# A two-helix minibinder for a bacterial DUF1810 protein

## The starting design

The starting design was a 66-residue minibinder that laid two helices against a bacterial DUF1810 domain-containing protein. All structures and binding effects described here were predicted by computation, and none was measured in a laboratory.

Target sequence: MQDLRDPFDLERFVSAQAHTYERVVSELTAGKKQSHWMWYTFPQMRGLGSSAMSEKYGIGSYEEALAYVCHPVLGPRLAQMTALILEHRYDSLLQILGNPDNLKFHSSMTLFAAVTGHESIYARALFTFCNGPDPKTMEFLSKSRKLD

Starting binder sequence: DKKEEKRKKLLKELEKAAEEYAKLKKRRKELRKNGSGDKKERREVDKKIAEISERLFEVFMDFIRA

Binder helix 1 ran along the target's C130–P133 loop. Its Y21 and K25 hydrogen-bonded to the target backbone around F127, L14 rested on target P133 and M138, and R7 hydrogen-bonded to target S142. Helix 2 presented a mostly hydrophobic face: S53, L56 and F57 met target F127, while F60, F63 and I64 gathered around target M138. Each candidate was made from the running best, initially this design, and compared with it. Substitutions always refer to the binder.

## The M138 patch and the F127–N131 segment

Introducing A18→S, Y21→N, I64→L and R65→K was predicted to lower binding sharply. On helix 1, S18 only brushed the target loop, and N21 traded tyrosine's packing and its bond to target F127 for a bond to the N131 backbone. On helix 2, L64 moved from target M138 and L141 to A114, and K65 lost target R145. Binder K25 also lost its bond to N131. With so much rearranged, no one substitution could be blamed.

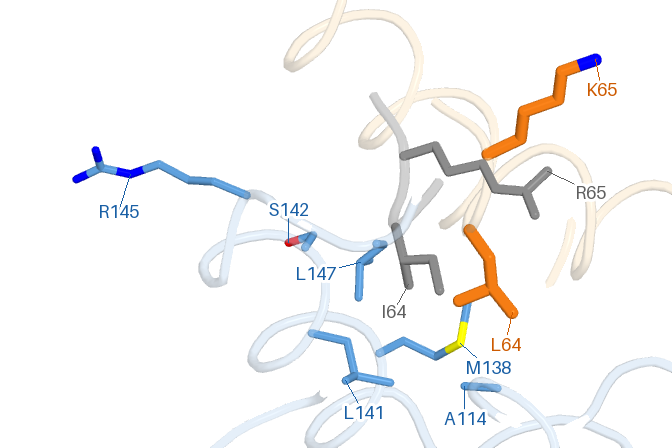
I64→L and R65→K near target A114, M138, L141 and R145, with old side chains gray, new ones orange and target residues blue. Here and below, any dashes link polar atoms that lie close in one sampled model; the discussion ignores those that don't recur across predictions.

For the I64→L variant, expected binding was far weaker than the running best's. Isoleucine had packed against target M138 and L141, whereas leucine left the binder without a reliable pose. The two are the same size but branch at different carbons, which suggested that shape mattered here as well as hydrophobicity.

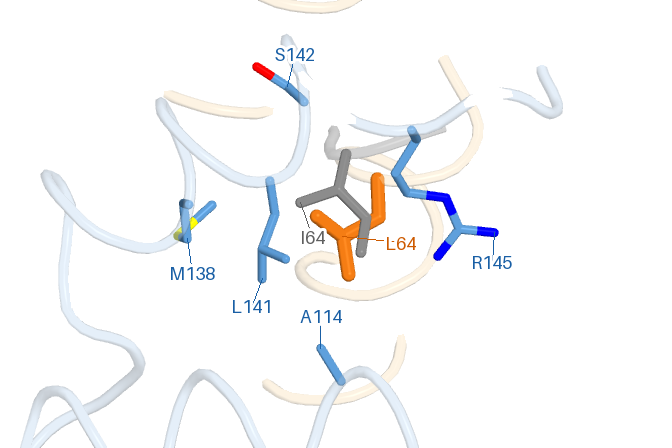
I64→L beside target A114, M138 and L141.

Set against the running best, the K25→F variant bound much more weakly in the prediction. Lysine had hydrogen-bonded to the backbone of target F127, T128 and C130, and to N131. Its amino group suits the exposed carbonyls at the end of a helix. Phenylalanine cannot donate those bonds, which probably explained why no convincing complex emerged.

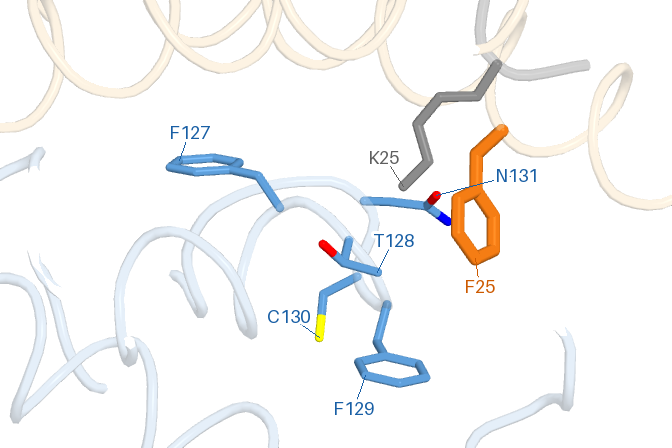
K25→F beside the target segment from F127 to N131.

Introducing R7→Y, L56→M, F60→W and F63→Y brought a large drop in predicted binding. The substitutions altered the bond to target S142, the packing on F127 and both aromatic rings over M138. The variant could not be placed with confidence, and the individual effects could not be separated.

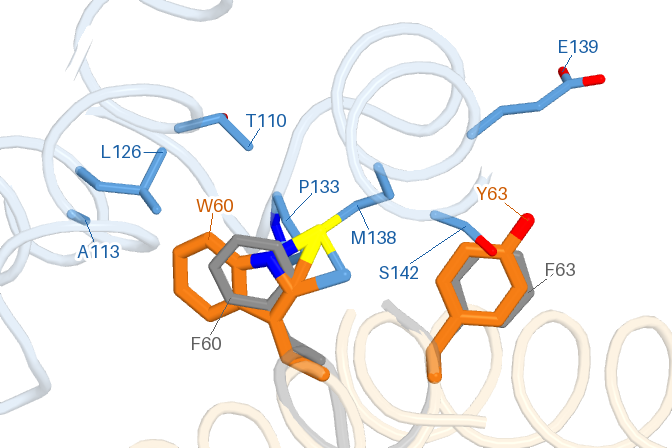
F60→W and F63→Y near target T110, P133, M138 and S142.

For the variant with A18→H, K25→W, L56→V and I64→W, expected binding fell far below the running best's, with no dependable pose. Valine shortened a side chain touching target F127, and rings now stood beside N131 and the M138–L141 patch. Positions 25 and 64 had each already proved sensitive alone, making them plausible causes.

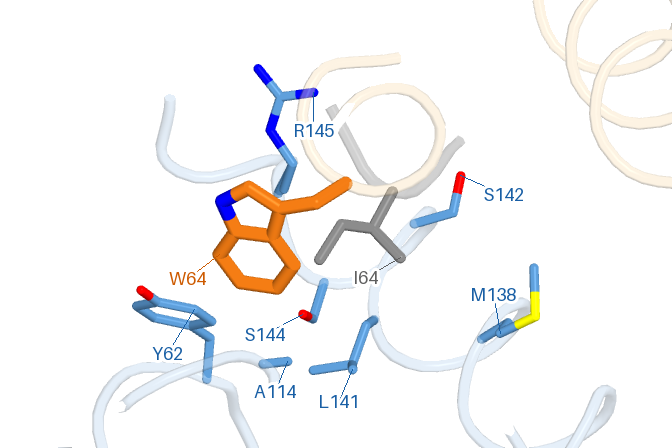
I64→W near target M138, L141 and R145, with the variant laid onto the earlier design's pose.

Compared with the running best, the A18→G variant was predicted to bind about the same. Alanine and glycine both just grazed target N131, so the methyl group apparently contributed little. Binder I64 also slipped off target M138 without evident cost. The substitution was not kept.

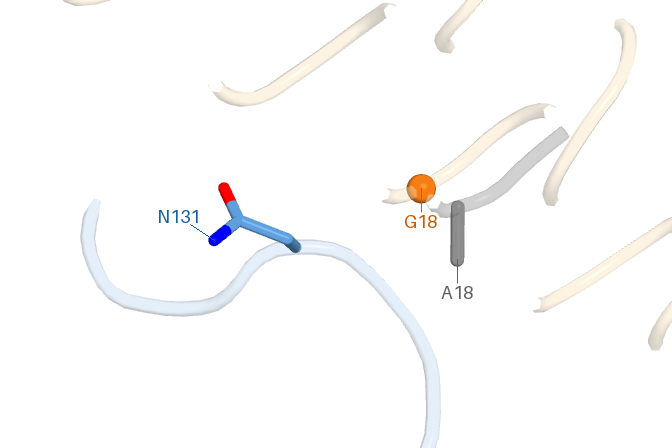
A18→G next to target N131.

Introducing Y21→A, A22→P, R32→K and M61→D lowered predicted binding severely and left the pose uncertain. Alanine removed the ring and hydroxyl that had engaged target F127, and proline, which disrupts helices, replaced a contact with N131. Either could have mattered. Binder R32 and M61 had made only glancing contact with target Y90 and A114, respectively.

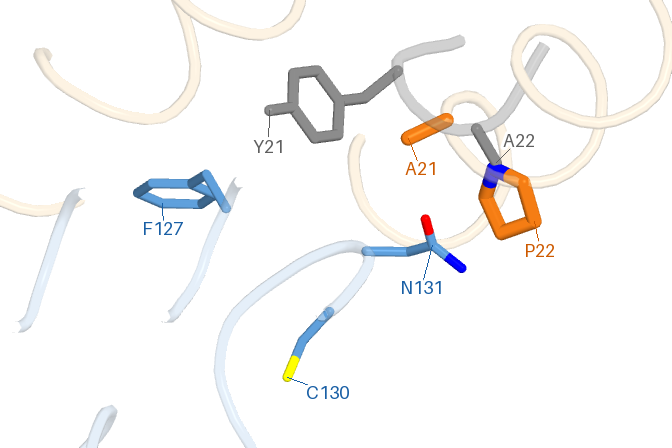
Y21→A and A22→P beside target F127, C130 and N131.

## The central pocket and its neighbors

For the F60→W variant, expected binding was much weaker than the running best's. Phenylalanine on helix 2 had sat among target T110, A114, P133 and M138. With tryptophan there was no trustworthy pose, suggesting that the larger double ring overfilled this pocket.

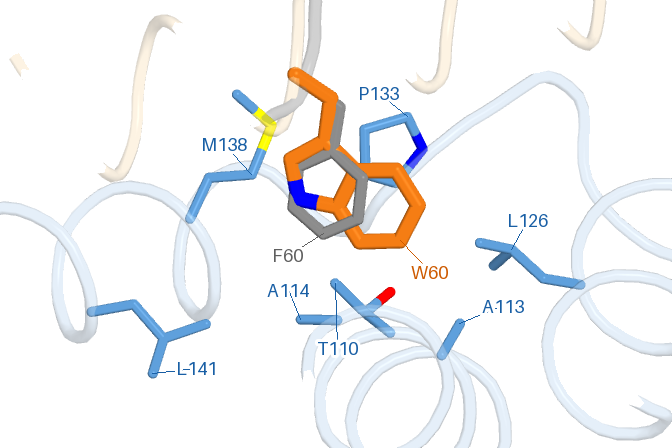
F60→W among target T110, A114, P133 and M138.

Against the running best, the F60→M variant bound more tightly in the prediction. Methionine gave up target T110 but kept A114, P133 and M138, while binder I64 shifted from M138 toward R145. A slim, flexible hydrophobic chain probably fitted the pocket more easily than a rigid ring, consistent with the tryptophan result. This candidate became the running best.

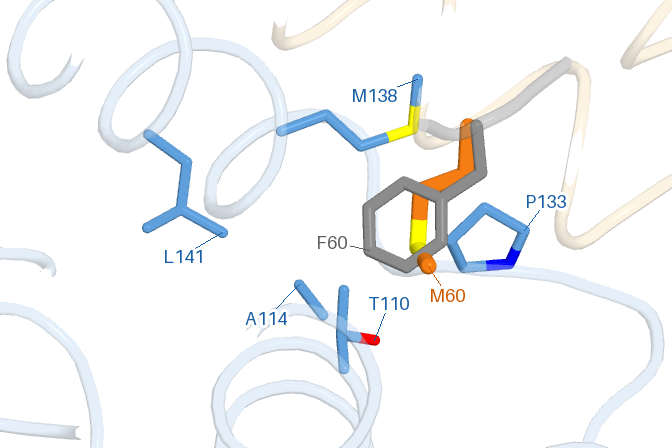
F60→M among target T110, A114, P133 and M138.

Introducing A22→E, L56→F, F57→G and R65→N cut predicted binding steeply, and no reliable pose remained. Glycine removed a ring that had spanned target A113, G117, H118 and F127, a likely but unisolated cause. The other substitutions put a charge beside target N131, added bulk at F127 and removed a positive charge near R145.

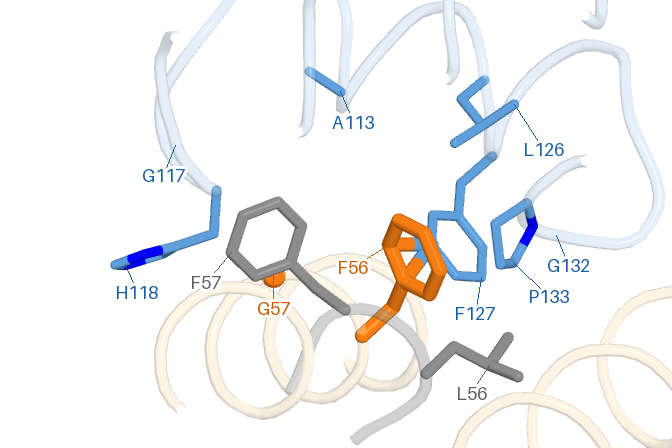
L56→F and F57→G near target A113, G117, H118 and F127.

For the variant with L11→V, Y21→L, K25→Y and R32→E, expected binding was far weaker than the running best's, with no settled placement. Binder L11 and R32 had been marginal contacts. Replacing Y21 and K25, however, removed the groups that bonded to the target backbone around F127, which probably mattered more.

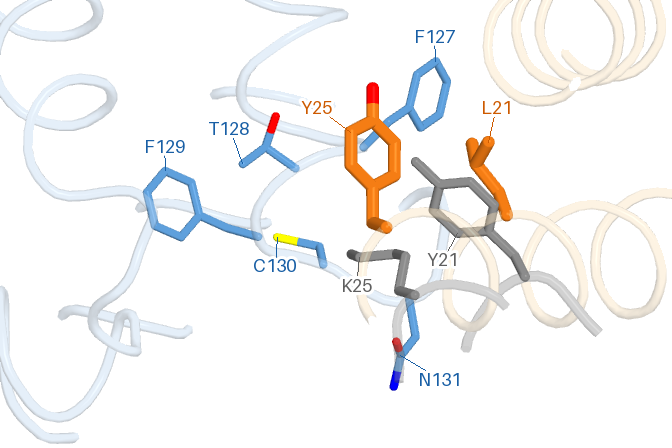
K25→Y and Y21→L along target F127 to N131.

## The S142 helix and the H118 edge

Next to the running best, the F63→M variant was predicted to bind more weakly. Phenylalanine had covered target M138, E139 and S142, whereas methionine packed only on M138, with a backbone hydrogen bond to S142. New packing by binder R7, L11 and I64 did not compensate. This position seemed to prefer a broad ring across the target helix.

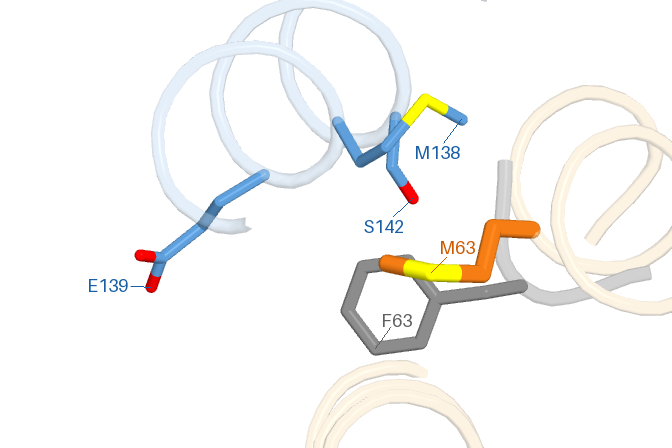
F63→M against target M138, E139 and S142.

Introducing R7→N, L14→P, S53→V and R65→L greatly reduced predicted binding and gave no credible pose. In the running best, R7 formed a salt bridge with target E139, and L14 packed on P133 and M138. Asparagine lacked the charge, and proline may have distorted helix 1. The changes beside target F127 and R145 could not be judged separately.

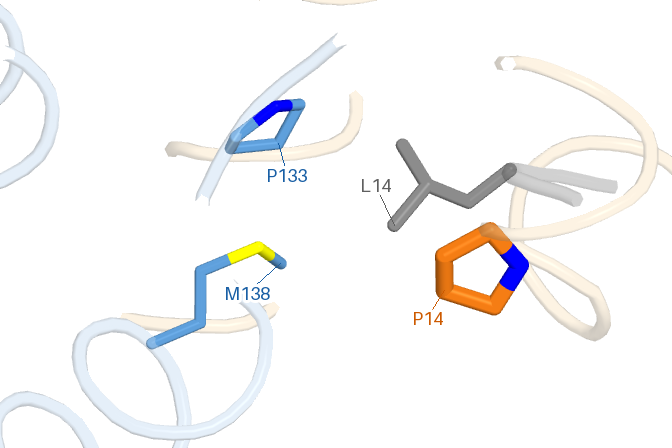
L14→P beside target P133 and M138.

For the E54→A variant, expected binding was on par with the running best's. Glutamate on helix 2 had rested against target H118, which alanine scarcely reached, and binder I64 lost contact with R145. Neither contact appeared essential. The substitution was not carried forward.

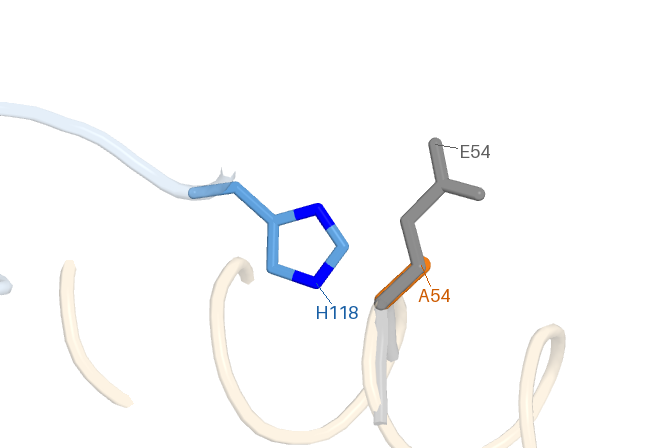
E54→A next to target H118.

Relative to the running best, the variant with Y21→G, K25→E, R32→G and S53→D bound far more weakly in the prediction. It adopted a different pose, in which E25 and D53 hydrogen-bonded to target H118 and E25 lay near the like-charged E119. Neither glycine made a firm contact. The new bonds apparently could not replace the hold that Y21 and K25 had had around target F127.

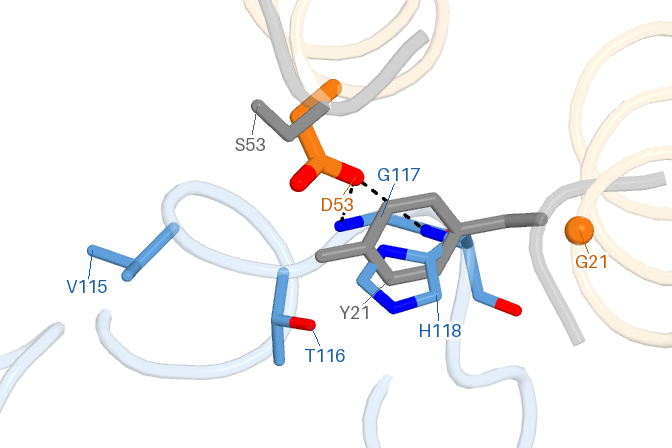
S53→D and Y21→G near target T116, G117 and H118, with the earlier binder laid onto the variant's pose.

Introducing I64→A was predicted to lower binding drastically. Isoleucine had packed on target L141 and R145 in the running best, and the alanine variant found no dependable pose. A methyl group was probably too short to fill the space. Together with leucine, this pointed to a need for both size and shape.

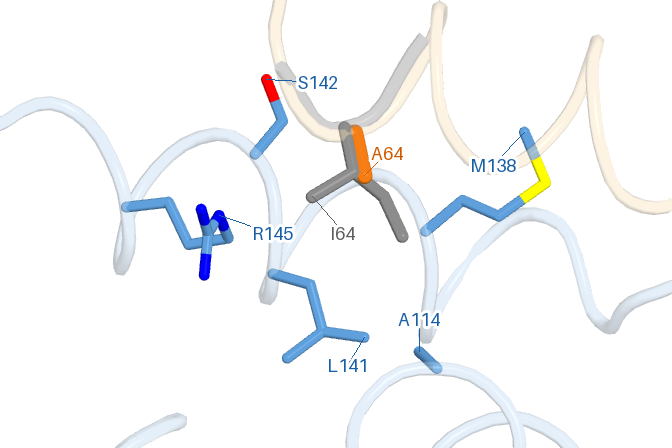
I64→A near target M138, L141 and R145, with the variant laid onto the earlier design's pose.

For the variant with R7→Q, L14→W, A18→Y and F57→I, expected binding was far below the running best's, and the pose was unresolved. It gave up the salt bridge to target E139 and the ring between H118 and F127, while adding bulk beside P133 and N131. Any of these could have contributed.

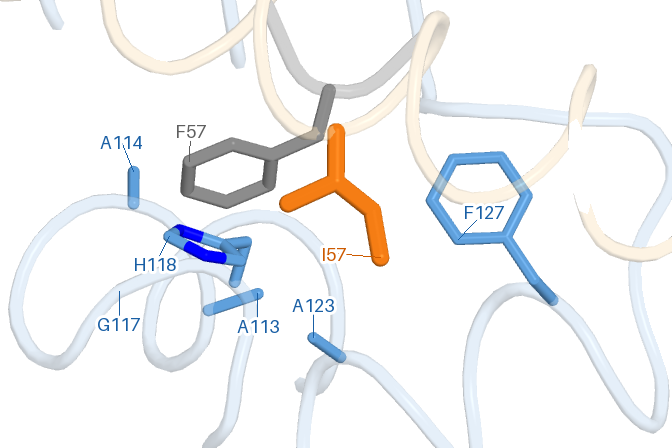
F57→I among target A113, G117, H118 and F127.

Versus the running best, the variant with L11→M, A18→S, L24→K and F63→Y was predicted to bind more tightly. L11 had only grazed target M138, but M11 packed on P135. S18 added a hydrogen bond to the target's N131 backbone, and Y63 kept a ring on M138 and S142, though not E139. Position 24 stayed clear of the target. None of the four was tested alone, and S18 and Y63 had each appeared in a poorer candidate, so the gain belonged to the set. This became the running best.

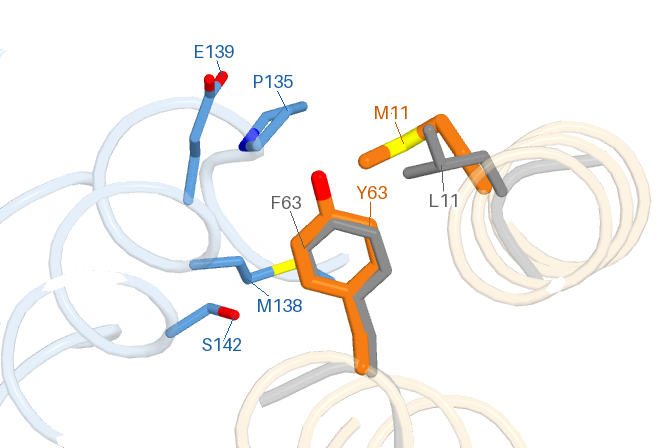
F63→Y and L11→M near target P135, M138, E139 and S142.

Introducing E54→D left predicted binding essentially intact. Aspartate kept the packing on target H118 and added a hydrogen bond to it. As with alanine, the result suggested that this position had little influence, and E54 was retained.

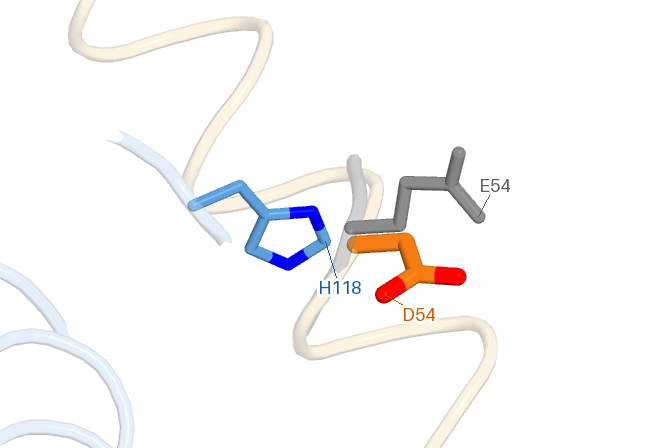
E54→D next to target H118.

## The final design

The best design overall carried F60→M together with L11→M, A18→S, L24→K and F63→Y. Its predicted binding was far better than the starting design's, and its interface was modelled with confidence.

Final binder sequence: DKKEEKRKKLMKELEKASEEYAKKKKRRKELRKNGSGDKKERREVDKKIAEISERLFEVMMDYIRA

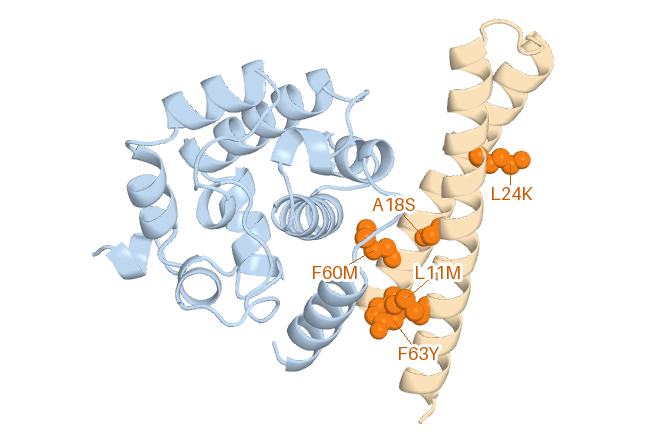
The final complex, with the target pale blue, the binder pale orange and the side chains that differ from the start as orange spheres.

## What the target wants

The predictions favored a closely fitted hydrophobic core around target A114, P133, M138 and L141. Binder position 60 did best with flexible methionine, and position 64 with isoleucine. Position 63 appeared to want an aromatic ring over target M138 and S142.

They also favored lysine at binder position 25, donating hydrogen bonds to the target backbone at F127, T128 and C130. Binder Y21, F57, L14 and R7 kept their contacts in the final design, but were only changed in groups, so their individual importance was less certain. M11 and S18 added contacts as part of a favorable set, while position 54 tolerated both alanine and aspartate.

The predictions argued against tryptophan at position 60, leucine or alanine at 64, methionine at 63 and phenylalanine at 25. Both candidates with a proline in helix 1 also fared poorly, although each carried other substitutions.